# Nanobody swaps against a YdbL family protein

A methionine, with its long, flexible, sulfur-bearing side chain, lies one helical turn from an aspartate at the site studied here. The target is a YdbL family protein from Entomomonas, and the binder is a nanobody.

Target sequence: MNLRKAITMSLLAATLSLPVAAMNLNEAMSALGQAKASGQVGEMANGYLGIVKNEGNAAVITQLINDARKKEYQNLAKKNGITLNDVEVMAGQKAQEKTPAGQYINVGGKWQKK

Starting nanobody: QVQLQESGGGLVQAGGSLRLSCAASGYIRSIAKRGWYRQAPGKEREFVAAIYISGRIKYADSVKGRFTISRDNAKNTVYLQMNSLKPEDTAVYYCAALVWDAEITRYWGQGTQVTVSS

Predicted structure:
């Protein structure tokens, strides 16, 4: 096997280890509206997204947005002299109240359409 | 903006009871947490009790079992029932609200004096 053929096979094998970061936060934020509208994700009472139907990019969108939300909630808690849990409960109330008709919220552990 | 008005303070003998009220008015749609704080002369303002929009309640250790926070959502009013009062409960009691609309904002009432005589 010549050196060029071995290098090509190594590059192909390296492409089999594609990183999980195929979507970044900006892409998740852009996709969130459609993921909510299609019933894939919804708003939980604790201020985080949950998966309603695990299709397409629902899981990766949820993870990226929730990680970003947690960092934001931590900063808001520190800035305002309140607990992280205070911010999470307040954010959950606000997010569920703002959810349009036909999109999902979790109430008492159950998904329901607004 | 939210306005808070306390009432129900006064002079009471040790072992007695008082009930404080805090009426909220103005833009009250986004109130997420209501609470009571107190400040004795020469001391910093300290937490007493809070009730969240969810109904979750928290008390300072010094008042647990003696004080009860409650609410009447139809009147936009929270209450503090204070039983078994002690001279060390003497303070100005402030109502507070946390509101989250565009930003998180804390609003305070003007305060009501509670004096517990021995």
């Amino acid at each position: 096997m010549n050196l060029r053929k071995a290098i090509t096979m190594s590059l192909l094998a390296a492409t089999l280890s594609l990183p999980v970061a195929a979507m970044n936060l900006n892409e998740a934020m852009s996709a969130l509206g459609q993921a909510k509208a299609s019933g894939q994700v919804g708003e939980m009472a604790n201020g985080y997204l949950g998966i309603v139907k695990n299709e397409g990019n629902a899981a990766v969108i949820t993870q990226l947005i929730n990680d970003a939300r947690k960092k934001e909630y931590q900063n808001l808690a520190k800035k305002n002299g309140i607990t992280l849990n205070d911010v999470e409960v307040m954010a959950g109330q606000k997010a569920q109240e703002k959810t349009p008709a036909g999109q999902y919220i979790n109430v008492g552990g159950k998904w329901q359409k607004k | 903006q939210v306005q808070l008005q306390e009432s129900g303070g006064g002079l009471v003998q040790a072992g007695g009871s008082l009930r404080l009220s805090c009426a909220a008015s103005g833009y009250i749609r986004s109130i997420a947490k209501r609470g009571w704080y107190r400040q004795a002369p020469g001391k910093e303002r300290e937490f007493v009790a809070a009730i969240y929009i969810s109904g979750r309640i928290k008390y300072a250790d010094s008042v647990k079992g003696r004080f009860t926070i409650s609410r009447d959502n139809a009147k936009n009013t929270v209450y503090l029932q204070m039983n078994s009062l002690k001279p060390e409960d003497t303070a100005v009691y402030y109502c507070a609200a946390l509101v989250w609309d565009a930003e998180i904002t804390r609003y305070w009432g003007q305060g009501t004096q509670v004096t517990v005589s021995s």

All structures and outcomes here are computed, and none reflects a measured affinity. Numbering is sequential along each chain. Target residues are marked as such, and all others belong to the nanobody. Each mutant is built on and compared with the current lead, the best design so far.

## Mutant 1

Problem: Are R29N in CDR1, S54T in CDR2 and R106T in CDR3 likely to hurt the interaction?

Solution: No, they are predicted to help greatly, and this mutant becomes the current lead. Unlike the serine, T54 rests against target N85, D86 and V89 and hydrogen-bonds to that aspartate. Position 29 still touches target E97 but loses its salt bridge, while position 106 gives up marginal contacts.

The nanobody also shifts, bringing S30 against target K94, I53 against target M90 and R56 into a salt bridge with target D86. No single swap can take the credit.

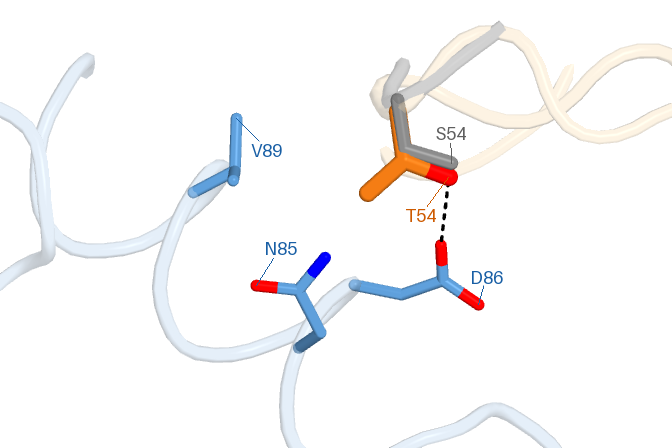
S54T beside target N85, D86 and V89, with the old binder laid onto the new pose, the old side chain gray, the new one orange and target residues blue. Throughout, dashed lines are the polar contacts of just the one model drawn; the text follows the consensus of the predictions, so the two can differ.

## Mutant 2

Problem: Would you expect Y52R in CDR2 to loosen the nanobody's hold?

Solution: Yes, the predicted hold loosens sharply, and no reliable pose emerges. Y52 lies against target I82 and D86. Arginine could in principle pair with the aspartate, but it probably cannot replace the ring's broad packing surface.

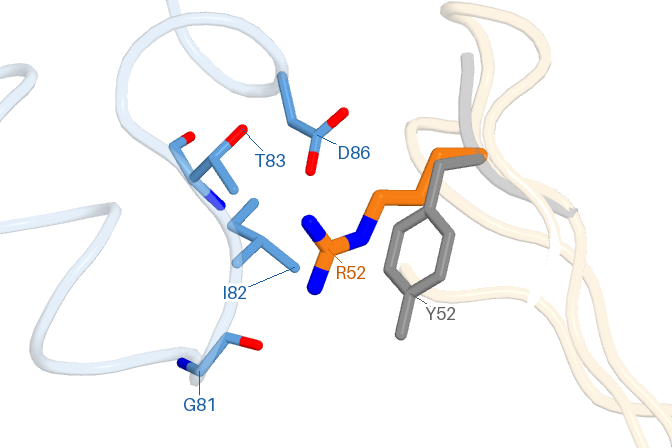
Y52R laid onto the earlier pose, near target G81, I82, T83 and D86.

## Mutant 3

Problem: If we make I31Q, I53P and L98N, one in each CDR, do we lose predicted affinity?

Solution: Yes, predicted affinity falls steeply, and the placement becomes uncertain. In the current lead, I31 only grazes target M90, I53 covers target D86, V89 and M90, and L98 meets target I82. Lost hydrophobic packing or a loop constrained by proline could be responsible.

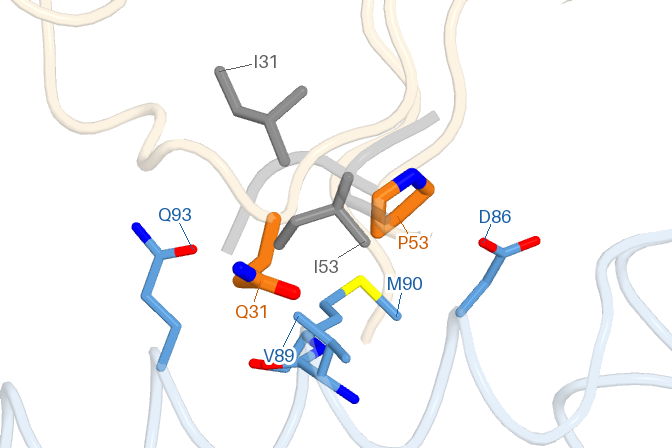
I53P and I31Q laid onto the earlier pose, near target D86, V89, M90 and Q93.

## Mutant 4

Problem: Is W100I in CDR3 likely to harm the interaction?

Solution: Yes, it is predicted to do severe harm. W100 spreads across target Y73, L76, M90, A91 and K94, whereas the mutant cannot be placed with confidence. Isoleucine is also hydrophobic, but seems too small to span this patch.

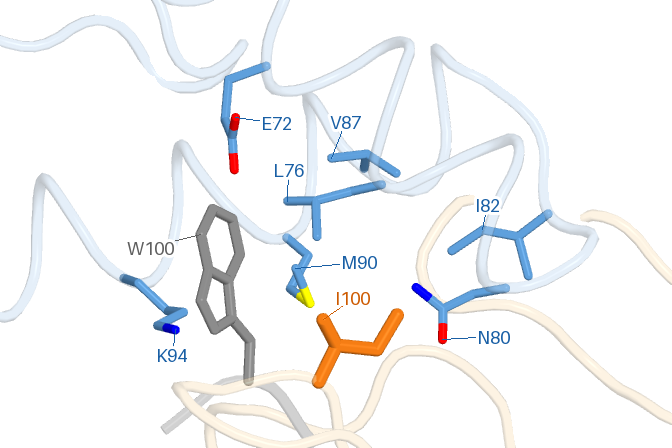
W100I among target residues including L76, V87, M90 and K94.

## Mutant 5

Problem: Would you expect G55D in CDR2 to weaken the grip?

Solution: No, the modelled grip tightens, and this mutant becomes the current lead. Neither residue at position 55 makes a lasting target contact, and S30 stops touching target K94. The contacts do not explain the gain.

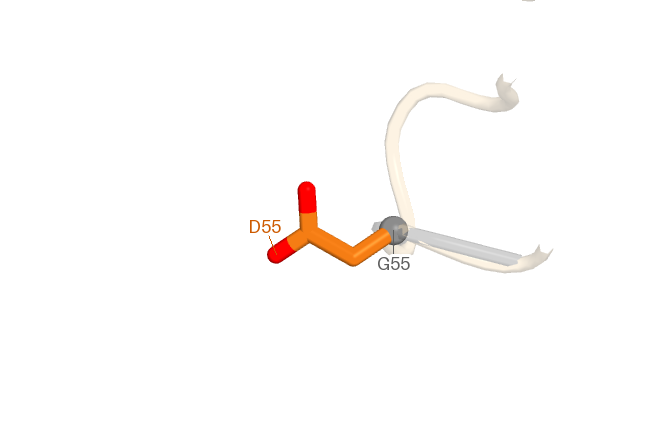
G55D, with no target residue close enough to be drawn.

## Mutant 6

Problem: If we make Y52H in CDR2, does computed affinity drop?

Solution: Yes, computed affinity drops. H52 stays against target D86 and hydrogen-bonds to it, and N29 gains a hydrogen bond to target E97. However, the smaller ring loses tyrosine's contact with target I82, which may matter more than the new bonds.

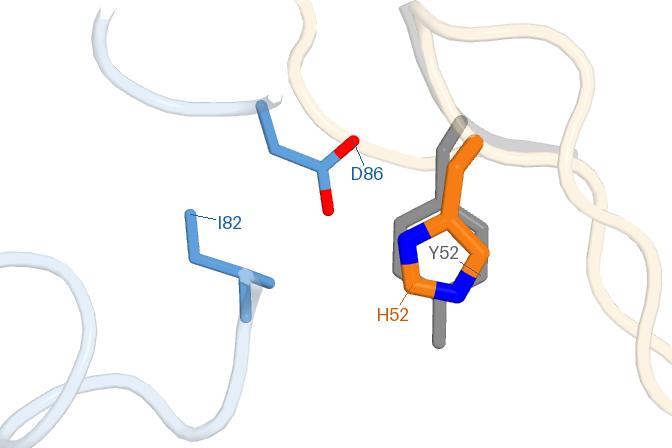
Y52H beside target I82 and D86.

## Mutant 7

Problem: Are N29Y and S30D in CDR1, with L98T in CDR3, likely to hurt binding?

Solution: Yes, predicted binding suffers badly, leaving no dependable pose. In the current lead, N29 touches target E97, L98 touches target I82, and S30 rests on target M90 and hydrogen-bonds to its backbone. Aspartate lacks serine's hydroxyl and threonine lacks leucine's reach, but the effects cannot be separated.

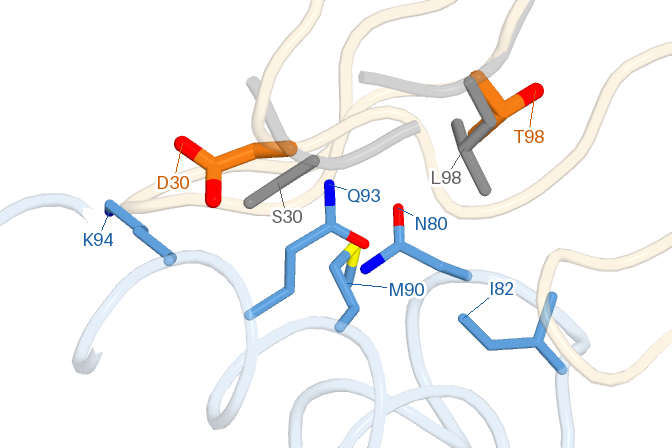
S30D and L98T laid onto the earlier pose, near target N80, I82, M90, Q93 and K94.

## Mutant 8

Problem: Would you expect W100D in CDR3 to loosen the hold?

Solution: Yes, the computed hold is far looser, and the pose is unresolved. A small, charged side chain is probably a poor substitute for the indole ring that covers nonpolar target L76, M90 and A91.

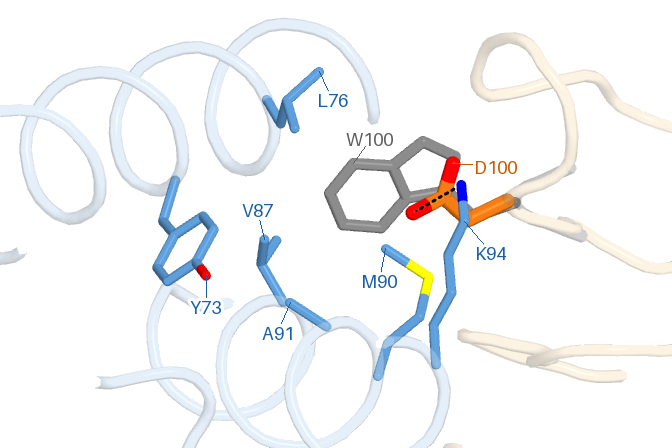
W100D among target Y73, L76, V87, M90, A91 and K94.

## Mutant 9

Problem: If we make Y27R in CDR1, with Y52L and I53V in CDR2, do we lose modelled affinity?

Solution: Yes, modelled affinity falls a long way, with no trustworthy placement. Y27 has no stable target contact, while Y52 and I53 together cover target I82, D86, V89 and M90. Shrinking both is a plausible cause, though this mutant isolates neither.

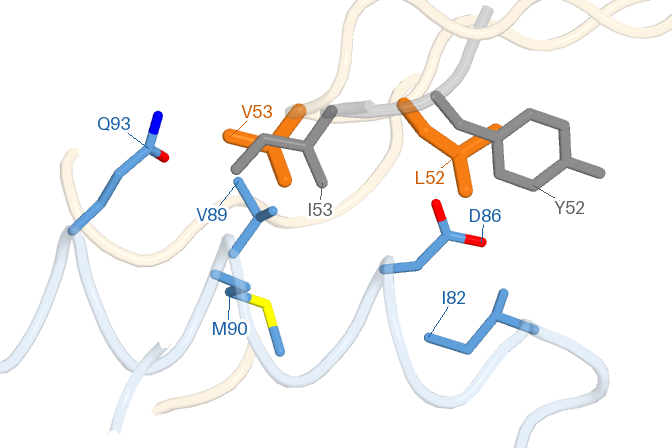
I53V and Y52L near target I82, D86, V89, M90 and Q93.

## Mutant 10

Problem: Are T54A in CDR2, with L98E and W100R in CDR3, likely to damage the interaction?

Solution: Yes, heavy damage is predicted, and no clear pose remains. The swaps remove the hydroxyl beside target D86 and put charges where L98 meets target I82 and W100 meets target L76 and M90. Burying charge is costly, but any of the swaps could contribute.

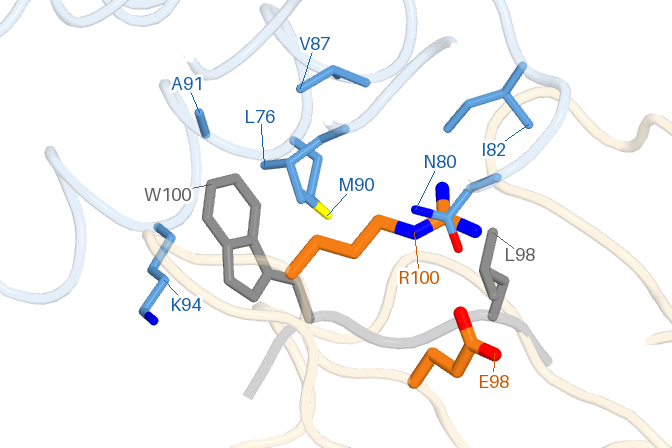
W100R and L98E among target residues including L76, I82, M90 and K94.

## Mutant 11

Problem: Would you expect T54G and R56K in CDR2, with I104L in CDR3, to slacken the hold?

Solution: Yes, the predicted hold slackens greatly, and the new contacts are uncertain. Glycine removes the side chain lying on target N85, D86 and V89. The milder swaps might also disturb R56's salt bridge to target D86 or I104's fit against target L76 and N80.

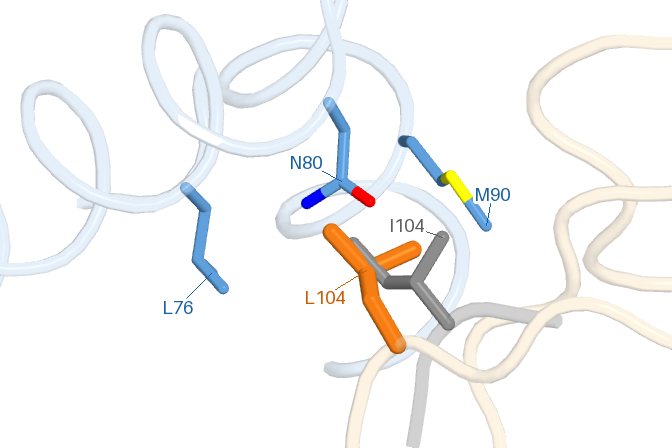
I104L beside target L76, N80 and M90.

## Mutant 12

Problem: If we make the CDR2 swap T54A alone, do we lose predicted affinity?

Solution: Yes, predicted affinity falls sharply. Alanine only brushes target N85 and D86, losing both the hydrogen bond and the contact with target V89. Threonine probably suits this partly polar spot because it offers a hydroxyl and a methyl group together.

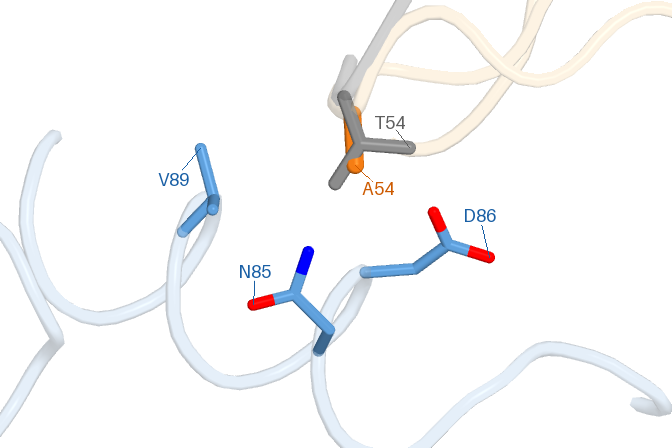
T54A beside target N85, D86 and V89.

## Mutant 13

Problem: Is I53T in CDR2 likely to hurt the interaction?

Solution: Yes, it is expected to hurt a great deal. T53 still meets target V89 but leaves target D86 and M90, and Y52 loses target I82. New hydrogen bonds, from T53 to target Q93 and N29 to target E97, apparently cannot repay the lost packing.

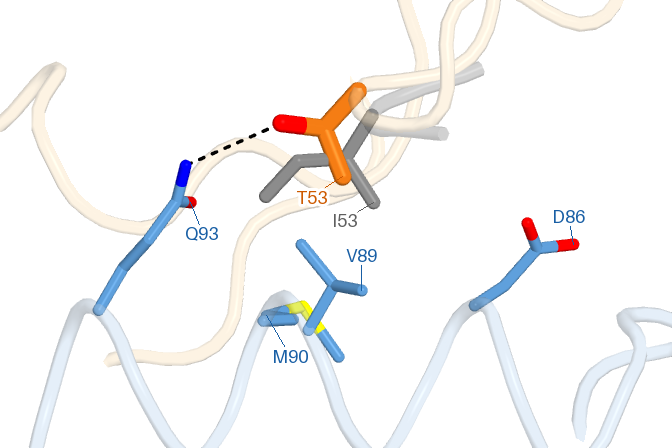
I53T beside target D86, V89, M90 and Q93.

## Mutant 14

Problem: Would you expect N29R in CDR1 to loosen the grip?

Solution: No, the modelled grip is about the same, and the current lead keeps N29. Arginine stays against target E97 and restores the original salt bridge, whose benefit may be offset by the cost of shedding water. This suggests that R29N contributes little to the gain in mutant 1.

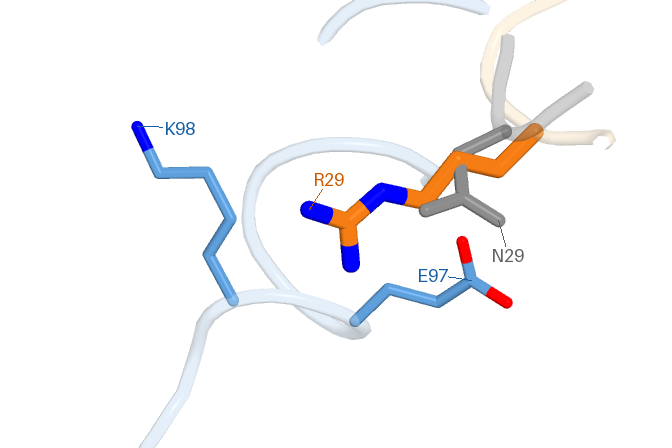
N29R beside target E97 and K98.

## Mutant 15

Problem: If we make R56G in CDR2, does computed affinity fall?

Solution: Yes, computed affinity falls steeply. The arginine's salt bridge to target D86 disappears and the nanobody shifts. K33 now pairs with that aspartate and Y52 hydrogen-bonds to it, but Y52 and I53 no longer pack against it, and Y52 leaves target I82. R56 may therefore help position the whole loop.

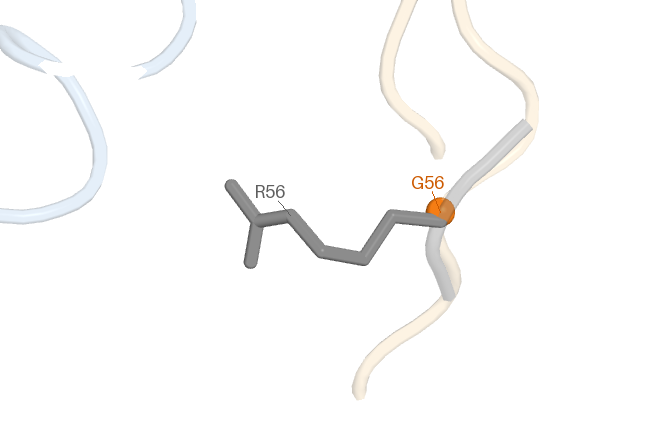
R56G, with the old binder laid onto the new pose and no target residue close enough to be drawn.

## Mutant 16

Problem: Is the CDR2 swap Y52L alone likely to impair binding?

Solution: Yes, predicted binding is far weaker, with no convincing pose. Leucine, like arginine, fares worse than histidine here, suggesting that target I82 and D86 favor a flat aromatic ring.

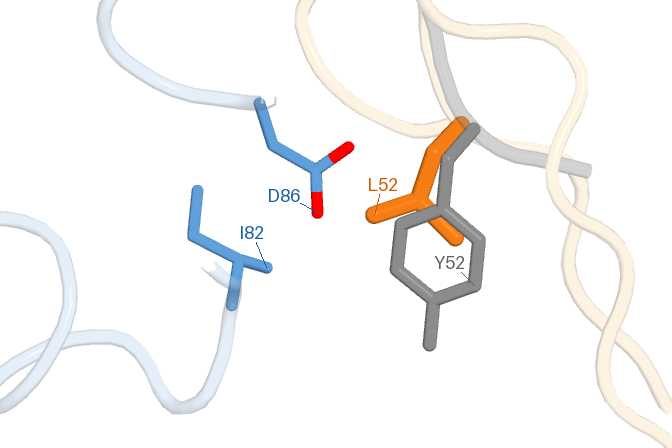
Y52L beside target I82 and D86.

## Mutant 17

Problem: Would you expect N29H, T54R and W100Q, one in each CDR, to loosen the hold?

Solution: Yes, the predicted hold is much looser, and the placement is unsettled. Arginine may crowd threonine's place by target D86, while glutamine probably cannot cover tryptophan's patch around target M90. Histidine's effect near target E97 is unknown.

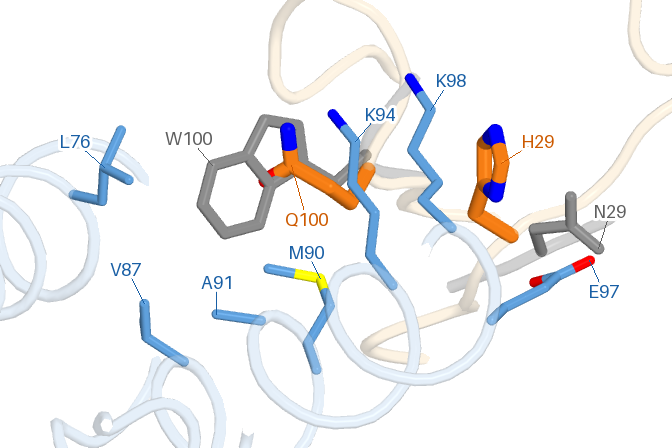
W100Q and N29H among target residues including L76, M90, K94 and E97.

## Mutant 18

Problem: If we make A32L in CDR1, do we lose predicted affinity?

Solution: No, predicted affinity rises greatly, and this mutant becomes the current lead. Alanine touches only target M90, whereas leucine also reaches target I82, probably filling space between the two hydrophobic side chains. W100 gains contact with target V87, and a backbone hydrogen bond to target K94 passes from D101 to W100.

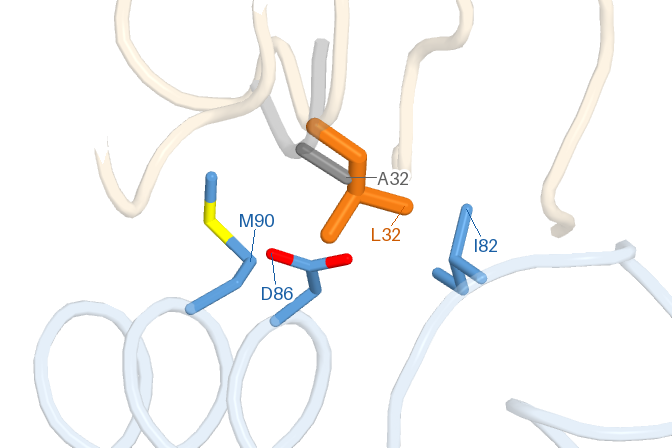
A32L beside target I82, D86 and M90.

## What this target wants

Mutant 18 is the best design overall. It carries R29N, A32L, S54T, G55D and R106T, has a confidently modelled interface, and is predicted to bind far better than the start.

Final nanobody: QVQLQESGGGLVQAGGSLRLSCAASGYINSILKRGWYRQAPGKEREFVAAIYITDRIKYADSVKGRFTISRDNAKNTVYLQMNSLKPEDTAVYYCAALVWDAEITTYWGQGTQVTVSS

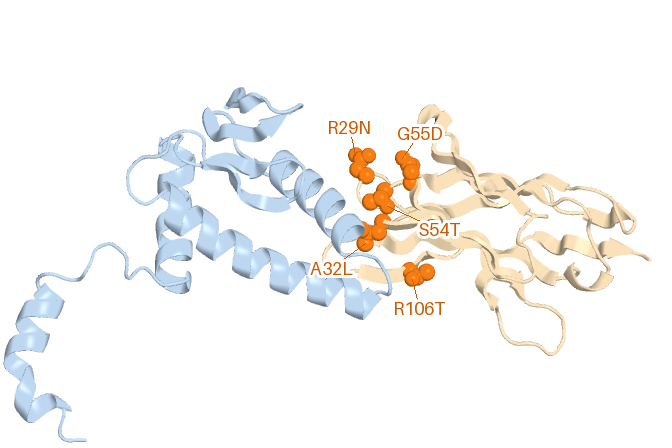
The final complex, with the target pale blue, the nanobody pale orange and side chains that differ from the start as orange spheres.

The predictions favor hydrophobic cover around target M90 and I82. Leucine at position 32 reaches both, isoleucine at 53 spans target V89 and M90, and tryptophan at 100 stretches from target L76 to K94. S30, L98 and I104 add contacts, though none is tested alone.

Around target D86, they favor tyrosine's large ring at 52, threonine's hydroxyl and methyl at 54, and a salt-bridging arginine at 56. Aspartate at 55 also helps, for reasons the contacts do not show, while position 29 accepts asparagine or arginine.

The predictions argue against shrinking W100, T54 or R56, removing the ring at 52, or trading the packing at 52 and 53 for extra hydrogen bonds.